# Design review: an antibody Fv against a nuclear transport factor 2 family protein

The target was a nuclear transport factor 2 family protein from Actinomycetes. The site comprised a helix, its flanking loops and neighbouring strands.

Target sequence: MPAHGGFAPAPEDVEEVLAWFARYDALAVARDIEAMADQAMFPVNEVTDGQAETCDRERFVAQMTQELGGAGDIAMESARTPHFINENLVFVVTDATITAAGHSQQVRYGDLLVRCGGEWKFQTMVQGGWGES

Starting Fv: VH: QVQLVQSGAEVKKPGASVKVSCKASGYNFVGYNINWMRQAPGQGLEWMGWIRLFLAYPKYADKFQGRVTFTLDTSISTAYMELSRLRSDDTAVYYCARSRNFSYYLDYWGQGTLVTVSS VL: DVVMTQSPLSLPVTLGQPASISCRSSQSVLDSSGYNFLHWYLQKPGQSPQLLIYKASNRFSGVPDRFSGSGSGTDFTLKISRVEAEDVGVYYCMQSLELPYTFGQGTKLEIK

This is the structural model for those sequences.
């Protein structure tokens, strides 16, 4: 059933996006930051409450190194909801519960994925403004 | 109204430990980092480290590594800084301040906690 | 560590006159994406520091437009176009490009 512009995602389209995130999450767990950067189309937009900035590869690597630093055990359970704009553009809302050092917290964030050369790459990260608060 | 409210002043003897609390309100606590600074009497500001709320992962300035511990209790939106093996030159006002994941500036600060270390 | 050097360290100013404070870093605080990780704080007497300017030139919410920041790389300036009594205090620059984050020594602004 078409939603907009004639594109209606099939279950396989949804599964492809979810599989992409599973691979990306595995890279983050492994702290393979260069491989994580390979999954982005630069410059990446970083969007938060009332602010937007761009981020090149070098800054992304530095930022992720700082954000993922340390050797602590992390458990993440997530539910991802893809919202296809068309066959080449999908916005994905992630609701996650993260457990670290005996503390559990809930977060919600978004990512815009763009199909580049047959592959999904993220181009916009949305974090900050918590709609469920 | 973003607020960071710190625990009250402490007087400690050398060799003791102190734990300072920083209670956050008026924003989504988990979307930010909490940074800790100190200011010795008549001196400037010194960054001690931060704790990321997303992963509960602390980062300490090398000077404090091994003596300081940052912790969180997200159920009450509170960060803690514990400094052990206190010396007289640890006498200072201790501040917490928040920063965002994508921005590395300290936008809102607590009121400060005076810790006095004396015999 | 990145050393932040402010000048002057003491700044007596007549009310209504302009003031200018310099901050220099021992290495560039301009990142590869074109942002300067240099911030200005004011600590009023008896108070905690408050943010004035972030990323060299952006005024934080609620900061009067008489405050402005400029500069890039290693040399930065905070300007107050017309000093008011409430501007009294110690001004600090801070860099947050490299760990550990570091502050300048402070510039004490006084009304003479």
């Amino acid at each position: 059933m078409p939603a907009h512009g004639g594109f209606a995602p099939a279950p396989e389209d949804v599964e492809e996006v979810l599989a992409w995130f599973a691979r990306y999450d595995a890279l983050a767990v492994a702290r393979d930051i260069e491989a994580m950067a390979d999954q982005a189309m630069f410059p990446v937009n970083e969007v938060t409450d009332g602010q937007a900035e761009t981020c090149d590869r070098e800054r992304f690597v530095a930022q992720m190194t700082q954000e993922l630093g340390g050797a602590g055990d992390i458990a993440m359970e997530s539910a991802r909801t893809p919202h296809f704009i068309n066959e080449n553009l999908v916005f994905v809302v992630t609701d996650a519960t993260i457990t670290a050092a005996g503390h559990s917290q809930q977060v919600r964030y978004g990512d815009l994925l763009v199909r580049c050369g047959g592959e999904w790459k993220f181009q916009t990260m949305v974090q900050g403004g918590w709609g469920e608060s | 109204q973003v607020q960071l409210v710190q625990s009250g002043a402490e007087v400690k003897k050398p060799g003791a430990s102190v734990k300072v609390s920083c209670k956050a309100s008026g924003y989504n606590f988990v979307g930010y980092n909490i940074n800790w600074m100190r200011q010795a009497p008549g001196q400037g500001l010194e960054w001690m480290g931060w704790i990321r709320l997303f992963l509960a992962y602390p980062k300490y300035a090398d000077k404090f590594q091994g003596r300081v511990t940052f912790t969180l209790d997200t159920s009450i939106s509170t960060a803690y800084m514990e400094l052990s093996r206190l010396r007289s030159d640890d006498t200072a006002v201790y501040y917490c301040a928040r920063s965002r994941n994508f921005s590395y500036y300290l936008d809102y600060w607590g009121q400060g906690t005076l810790v006095t270390v004396s015999s | 560590d990145v050393v932040m050097t402010q000048s002057p360290l003491s700044l007596p100013v007549t009310l209504g006159q302009p003031a200018s404070i310099s901050c220099r870093s021992s290495q560039s605080v301009l990142d590869s994406s074109g942002y300067n990780f240099l911030h200005w704080y004011l600590q009023k007497p008896g108070q905690s520091p408050q943010l004035l300017i972030y990323k060299a030139s952006n005024r934080f919410s609620g900061v009067p437009d008489r405050f402005s920041g400029s500069g890039s790389g290693t040399d930065f300036t905070l300007k107050i176009s017309r000093v008011e009594a409430e501007d009294v205090g110690v001004y600090y620059c801070m860099q947050s490009l490299e760990l550990p984050y570091t502050f300048g020594q402070g510039t004490k602004l006084e009304i003479k």

Residues are numbered sequentially along each chain. Every structure and binding outcome here was computed, and none was measured.

## Step 1: heavy Val30Ile/light Ser33Ile

Under heavy Val30Ile/light Ser33Ile, the predicted interface became much weaker. Heavy Val30 had rested against target Gln105, and light Ser33 had hydrogen-bonded to the backbone and side chain of target Asp56. The variant had no reliable placement. Losing the serine hydroxyl was a plausible cause, though neither replacement was isolated.

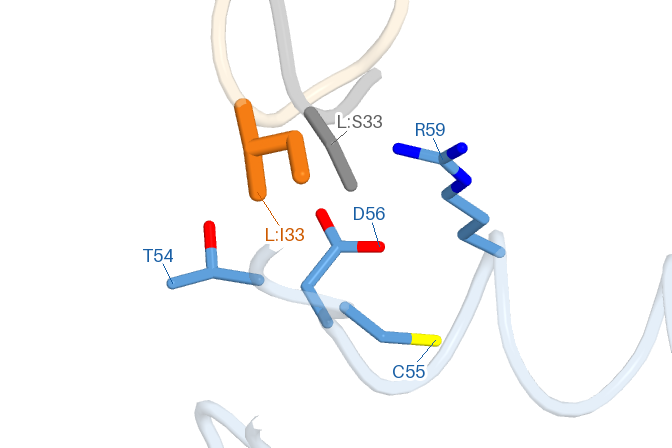
Light Ser33Ile near target Asp56 and Arg59, with the old side chain gray, the new one orange and target residues blue. Throughout, dashed lines are the polar contacts of just the one model drawn; a bond that most other predictions lack is treated as absent in the text.

## Step 2: heavy Asn101Arg/light Ser32Asn

Heavy Asn101Arg/light Ser32Asn sharply reduced predicted binding relative to the best design so far. Heavy Asn101 had grazed target Glu67 and Gln127, while light Ser32 had hydrogen-bonded to target Asp56 and touched Glu58. Either larger side chain may have crowded the interface, but no dependable complex emerged to show it.

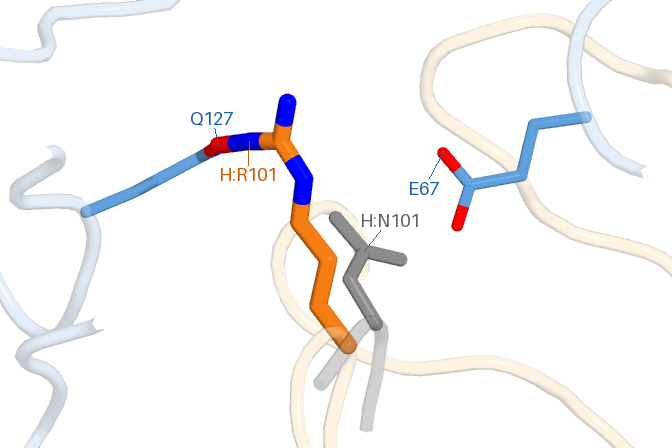
Heavy Asn101Arg beside target Glu67 and Gln127.

## Step 3: heavy Val30Thr/heavy Gly31Val/light Asp31Gln

Following heavy Val30Thr/heavy Gly31Val/light Asp31Gln, the modelled complex was far less stable, and its geometry was uncertain. Glutamine removed the charge with which light Asp31 had paired with target Arg59. Added polarity near target Gln105 or bulk near Trp130, from the heavy replacements, could also have contributed.

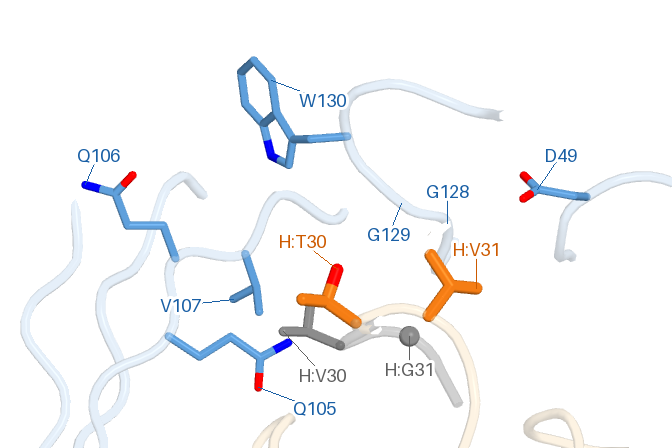
Heavy Val30Thr/Gly31Val near target Gln105 and Trp130.

## Step 4: heavy Leu53Asp/light Phe37Tyr

Predicted binding by the heavy Leu53Asp/light Phe37Tyr variant fell far behind that of the best design so far. Heavy Leu53 had made a backbone hydrogen bond to target Gln105, and light Phe37 had lain against target Arg59. Both replacements added polar groups that may have been costly to bury, but no trustworthy arrangement resulted.

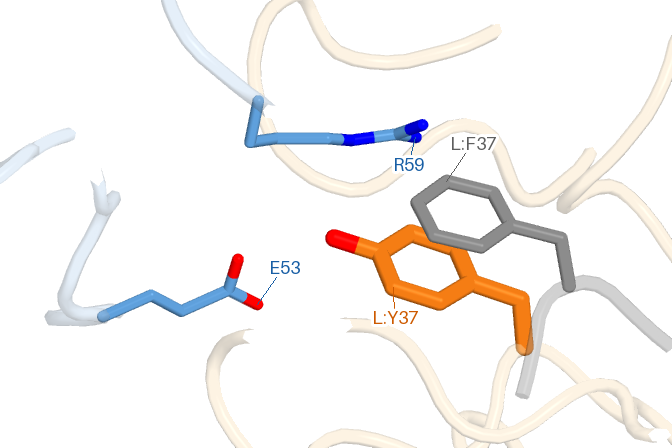
Light Phe37Tyr beside target Glu53 and Arg59.

## Step 5: heavy Asn28Tyr/Tyr57Gln

Under heavy Asn28Tyr/Tyr57Gln, the computed interface became neither stronger nor weaker. Heavy position 28 traded target Trp130 for Gly131 and Glu132, and heavy position 57 traded target Gly69 and Gly70 for Ala71. These exchanges apparently balanced, and the starting design stayed.

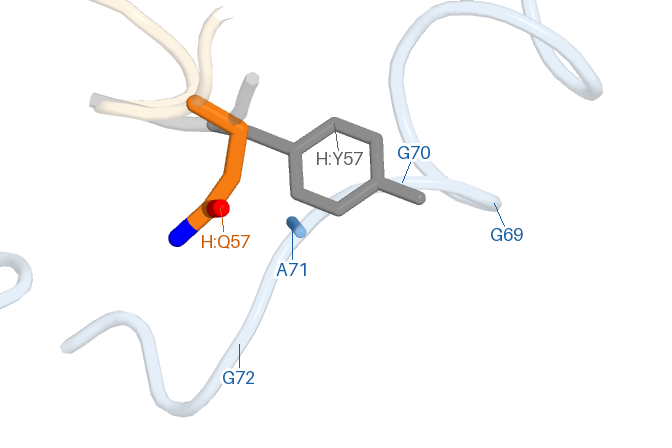
Heavy Tyr57Gln along target Gly69 to Gly72.

## Step 6: heavy Asn33Lys/Phe54Leu

Heavy Asn33Lys/Phe54Leu improved predicted binding and was carried forward. The asparagine had lacked a consistent partner, whereas lysine formed a salt bridge with target Glu67. Leucine retained the hydrophobic contacts with target Ile98 and Val107 and added Gln105. Either change could have outweighed the contacts heavy Phe102 lost with target Glu46, Arg59 and Gln127.

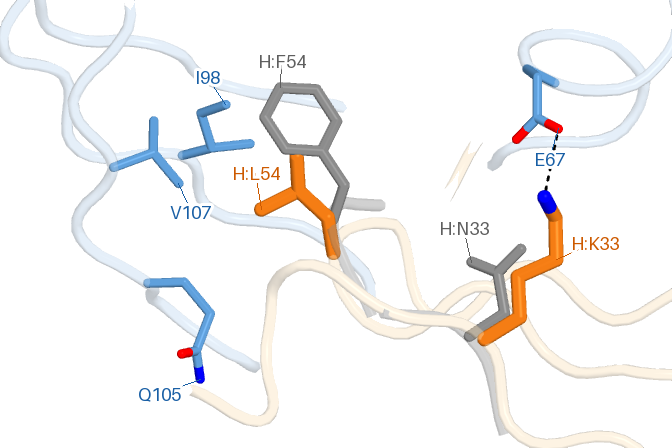
Heavy Asn33Lys/Phe54Leu with target Glu67, Ile98, Gln105 and Val107.

## Step 7: heavy Arg52Lys

Following heavy Arg52Lys, the modelled complex was about equally stable. Lysine preserved the salt bridge to target Glu67 and hydrogen-bonded to its backbone, although heavy Tyr57 lost contacts nearby. Positive charge seemed to matter more than which residue supplied it. Arginine was retained.

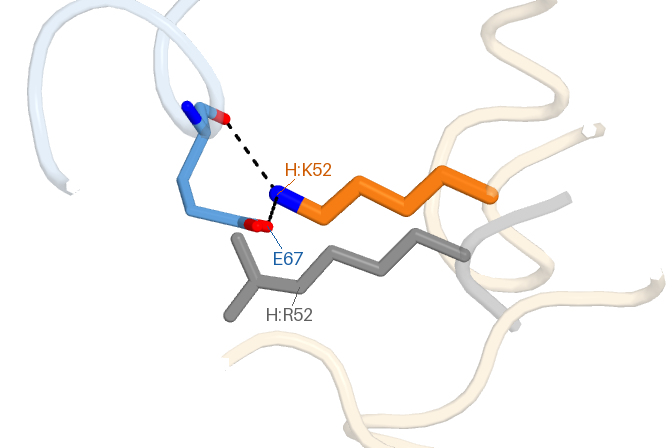
Heavy Arg52Lys beside target Glu67.

## Step 8: heavy Ala56Val/light Phe37Trp

Predicted binding by the heavy Ala56Val/light Phe37Trp variant resembled that of the best design so far. The alanine had brushed target Ala101 and His103, and valine found no lasting contact. Tryptophan only skimmed target Arg59, where phenylalanine had packed. New contacts from heavy Tyr104 to target Gln66 and Glu67 may have compensated. The pair was not kept.

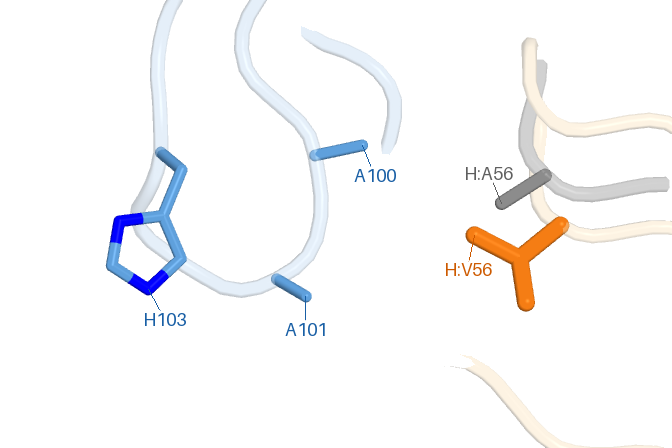
Heavy Ala56Val near target Ala100, Ala101 and His103.

## Step 9: heavy Tyr27Trp/light Asp31Gly

Under heavy Tyr27Trp/light Asp31Gly, the predicted interface became far weaker, with no credible docking. Heavy Tyr27 had held no regular contact, whereas light Asp31 had formed a salt bridge with target Arg59. As in step 3, losing that charge was the likelier cause, though it was not isolated.

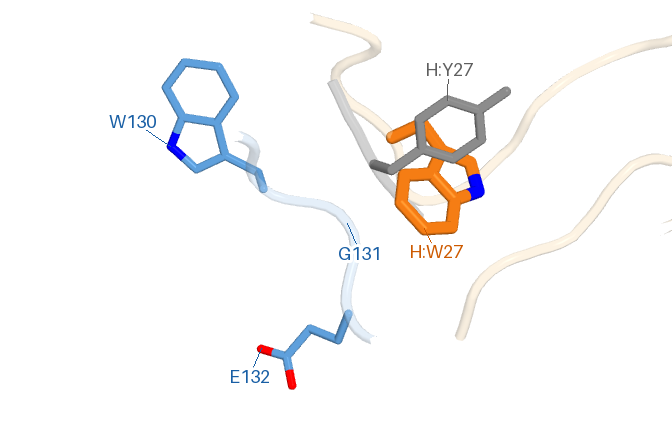
Heavy Tyr27Trp, laid onto the earlier design's pose, near target Trp130, Gly131 and Glu132.

## Step 10: heavy Ala56Val/Phe102Tyr

Heavy Ala56Val/Phe102Tyr improved computed binding, and both replacements were kept. This time valine settled against target Ala101 and His103. Tyrosine preserved the ring's contacts with target Gln63, Met64 and Glu67 and exchanged Met125 for Gln127. Its hydroxyl plausibly suited these polar surroundings, but the gain could not be apportioned.

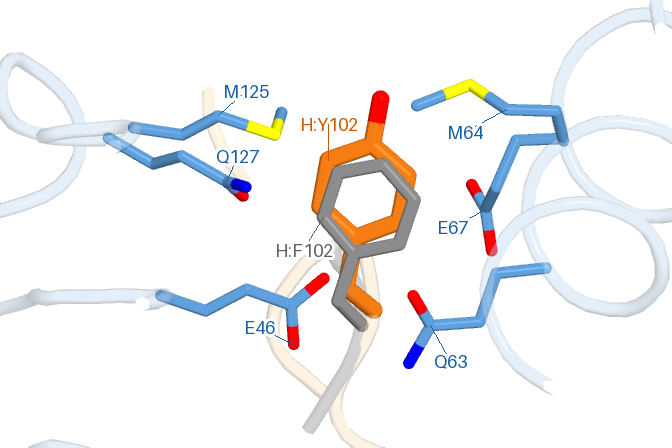
Heavy Phe102Tyr among target Gln63, Met64, Glu67, Met125 and Gln127.

## Step 11: light Ser32Glu

Following light Ser32Glu, the modelled complex was much less stable and lacked a well-defined arrangement. Serine had hydrogen-bonded to target Asp56 and sat against Glu58. A longer, negatively charged side chain was probably repelled by those acids.

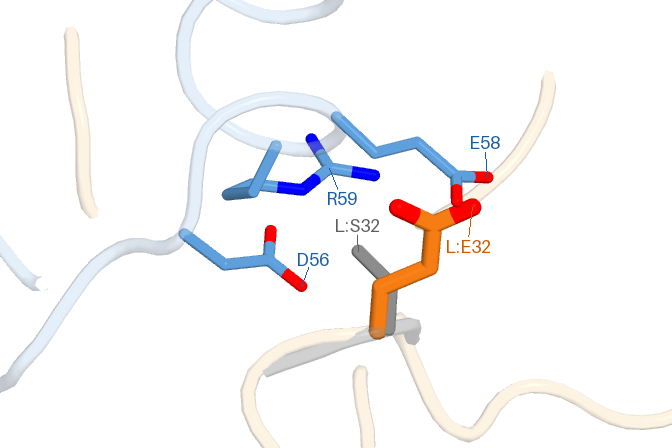
Light Ser32Glu, overlaid on the earlier design's pose, beside target Asp56, Glu58 and Arg59.

## Step 12: heavy Tyr27Phe/light Ser33Tyr

Predicted binding by the heavy Tyr27Phe/light Ser33Tyr variant trailed that of the best design so far by a wide margin. Heavy position 27 gave up only faint contacts. Light Tyr33 bonded to the backbone of target Thr54 and Asp56 but lost serine's bond to the Asp56 side chain. The Fv shifted, separating heavy Leu54 from target Ile98 and heavy Val56 from target Ala101. The bulkier light-chain residue may have forced that movement.

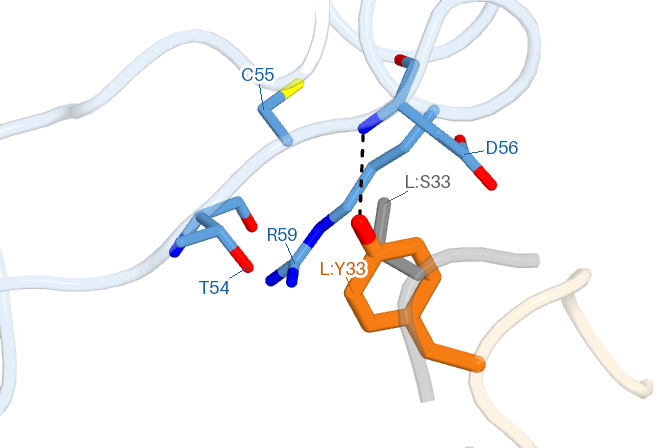
Light Ser33Tyr against target Thr54, Asp56 and Arg59.

## Step 13: heavy Arg100Gln

Under heavy Arg100Gln, the predicted interface became stronger, and the replacement was adopted. By this stage arginine touched target Trp130 and bonded to the Asp49 backbone, without its original salt bridge. Glutamine instead packed and hydrogen-bonded with target Thr48, while heavy Tyr32 gained a bond to target Asp49. The shorter, neutral side chain apparently fitted this background better.

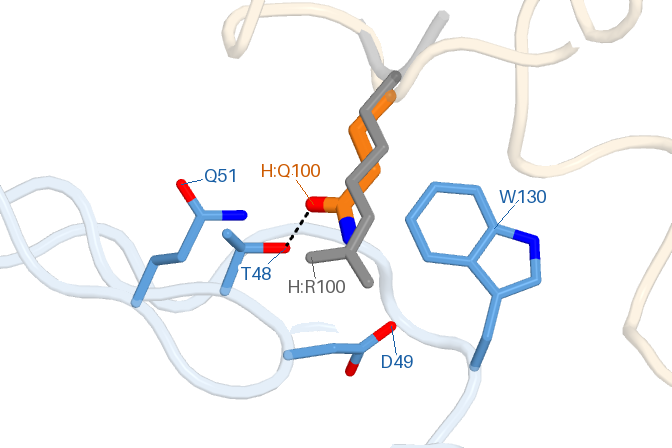
Heavy Arg100Gln near target Thr48, Asp49 and Trp130.

## Step 14: heavy Tyr102Phe

Heavy Tyr102Phe greatly reduced predicted binding. Without its hydroxyl, the ring left target Gln63, Met64 and Glu67 and lay against Met125 and Gln127. Heavy Arg52 also lost its bond to the target Glu67 backbone. This single replacement suggested that the hydroxyl helped seat the ring on the helix, although no hydrogen bond from it explained the effect.

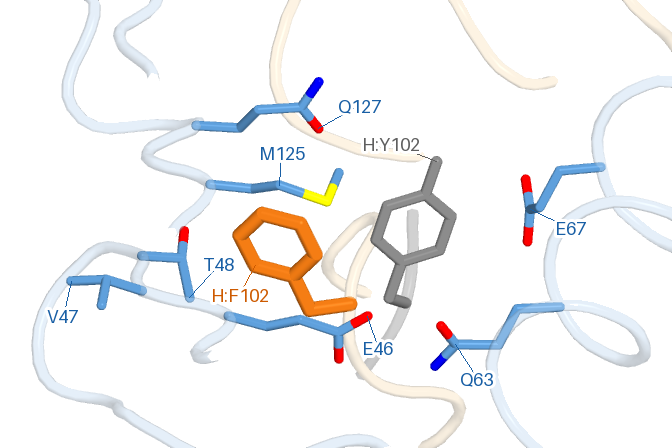
Heavy Tyr102Phe among target Gln63, Glu67, Met125 and Gln127.

## Step 15: heavy Tyr27Val/light Ser33Tyr

Following heavy Tyr27Val/light Ser33Tyr, the computed complex was far less stable, and the Fv could not be placed reliably. Heavy Tyr27 had scarcely reached target Glu132, while light Ser33 had bonded to target Asp56. The parallel with step 12 implicated the light replacement, though valine may also have disturbed the heavy loop.

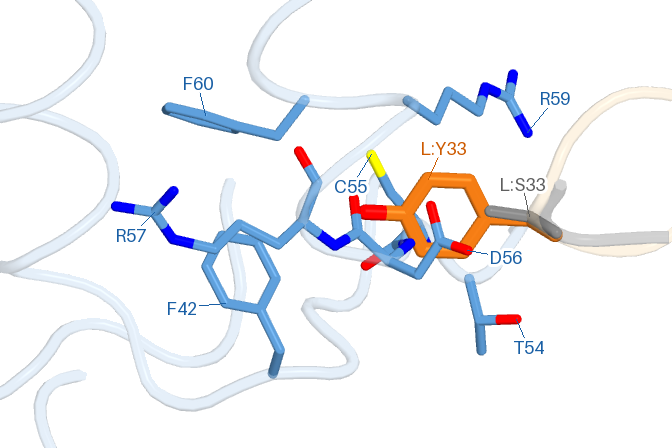
Light Ser33Tyr, laid onto the earlier design's pose, near target Thr54, Asp56 and Arg59.

## Step 16: heavy Tyr27Phe/Leu53Ile/Gln100Arg

Predicted binding by the heavy Tyr27Phe/Leu53Ile/Gln100Arg variant surpassed that of the best design so far, and all three replacements were kept. Phenylalanine made no sustained contact, and isoleucine just reached target Gln105. Arginine retained glutamine's contacts with target Thr48 and added a salt bridge to Asp49. Together with step 13, this suggested that engaging target Thr48 mattered more than residue identity, though no replacement could be credited alone.

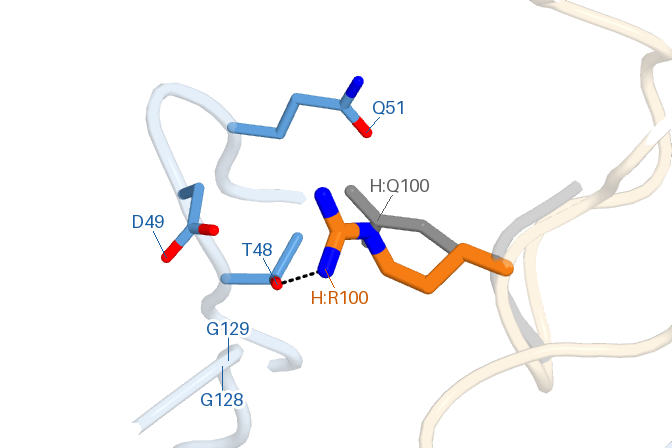
Heavy Gln100Arg beside target Thr48, Asp49 and Gln51.

## The resulting design

The step 16 variant was the best overall, with predicted binding far better than the start's. It carried heavy Tyr27Phe/Asn33Lys/Leu53Ile/Phe54Leu/Ala56Val/Phe102Tyr and an unchanged light chain.

Final Fv: VH: QVQLVQSGAEVKKPGASVKVSCKASGFNFVGYKINWMRQAPGQGLEWMGWIRILLVYPKYADKFQGRVTFTLDTSISTAYMELSRLRSDDTAVYYCARSRNYSYYLDYWGQGTLVTVSS VL: DVVMTQSPLSLPVTLGQPASISCRSSQSVLDSSGYNFLHWYLQKPGQSPQLLIYKASNRFSGVPDRFSGSGSGTDFTLKISRVEAEDVGVYYCMQSLELPYTFGQGTKLEIK

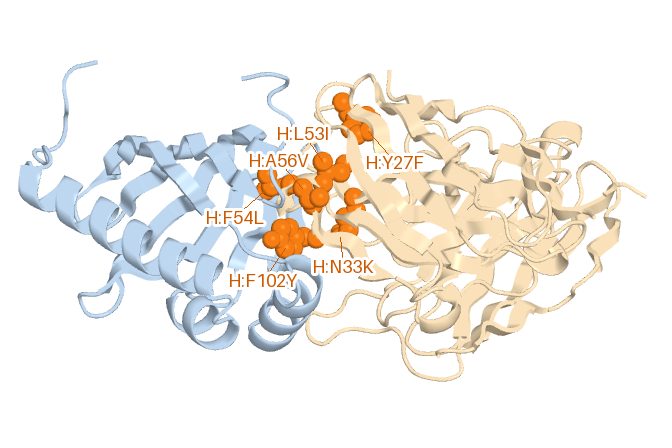
The final complex, with the target pale blue, the binder pale orange and side chains differing from the start as orange spheres.

## What the target wanted from a binder

At the target helix, the predictions favored tyrosine at heavy 102, against target Gln63, Met64 and Glu67, with positive charges at heavy 33 and 52 pairing with that glutamate. Aliphatic residues at heavy 54 to 56 covered target Ile74, Ile98, Ala101 and Val107. Heavy 100 fared best when its polar side chain engaged target Thr48, whether as glutamine or arginine.

On the light chain, the predictions favored aspartate at 31 opposite target Arg59, and small hydrogen-bonding serines at 32 and 33 beside target Asp56. Every variant that altered this trio fared far worse, although only light Ser32Glu was tested alone. The predictions therefore argued against adding bulk or negative charge at those serines, neutralizing light Asp31, or removing the hydroxyl of heavy Tyr102.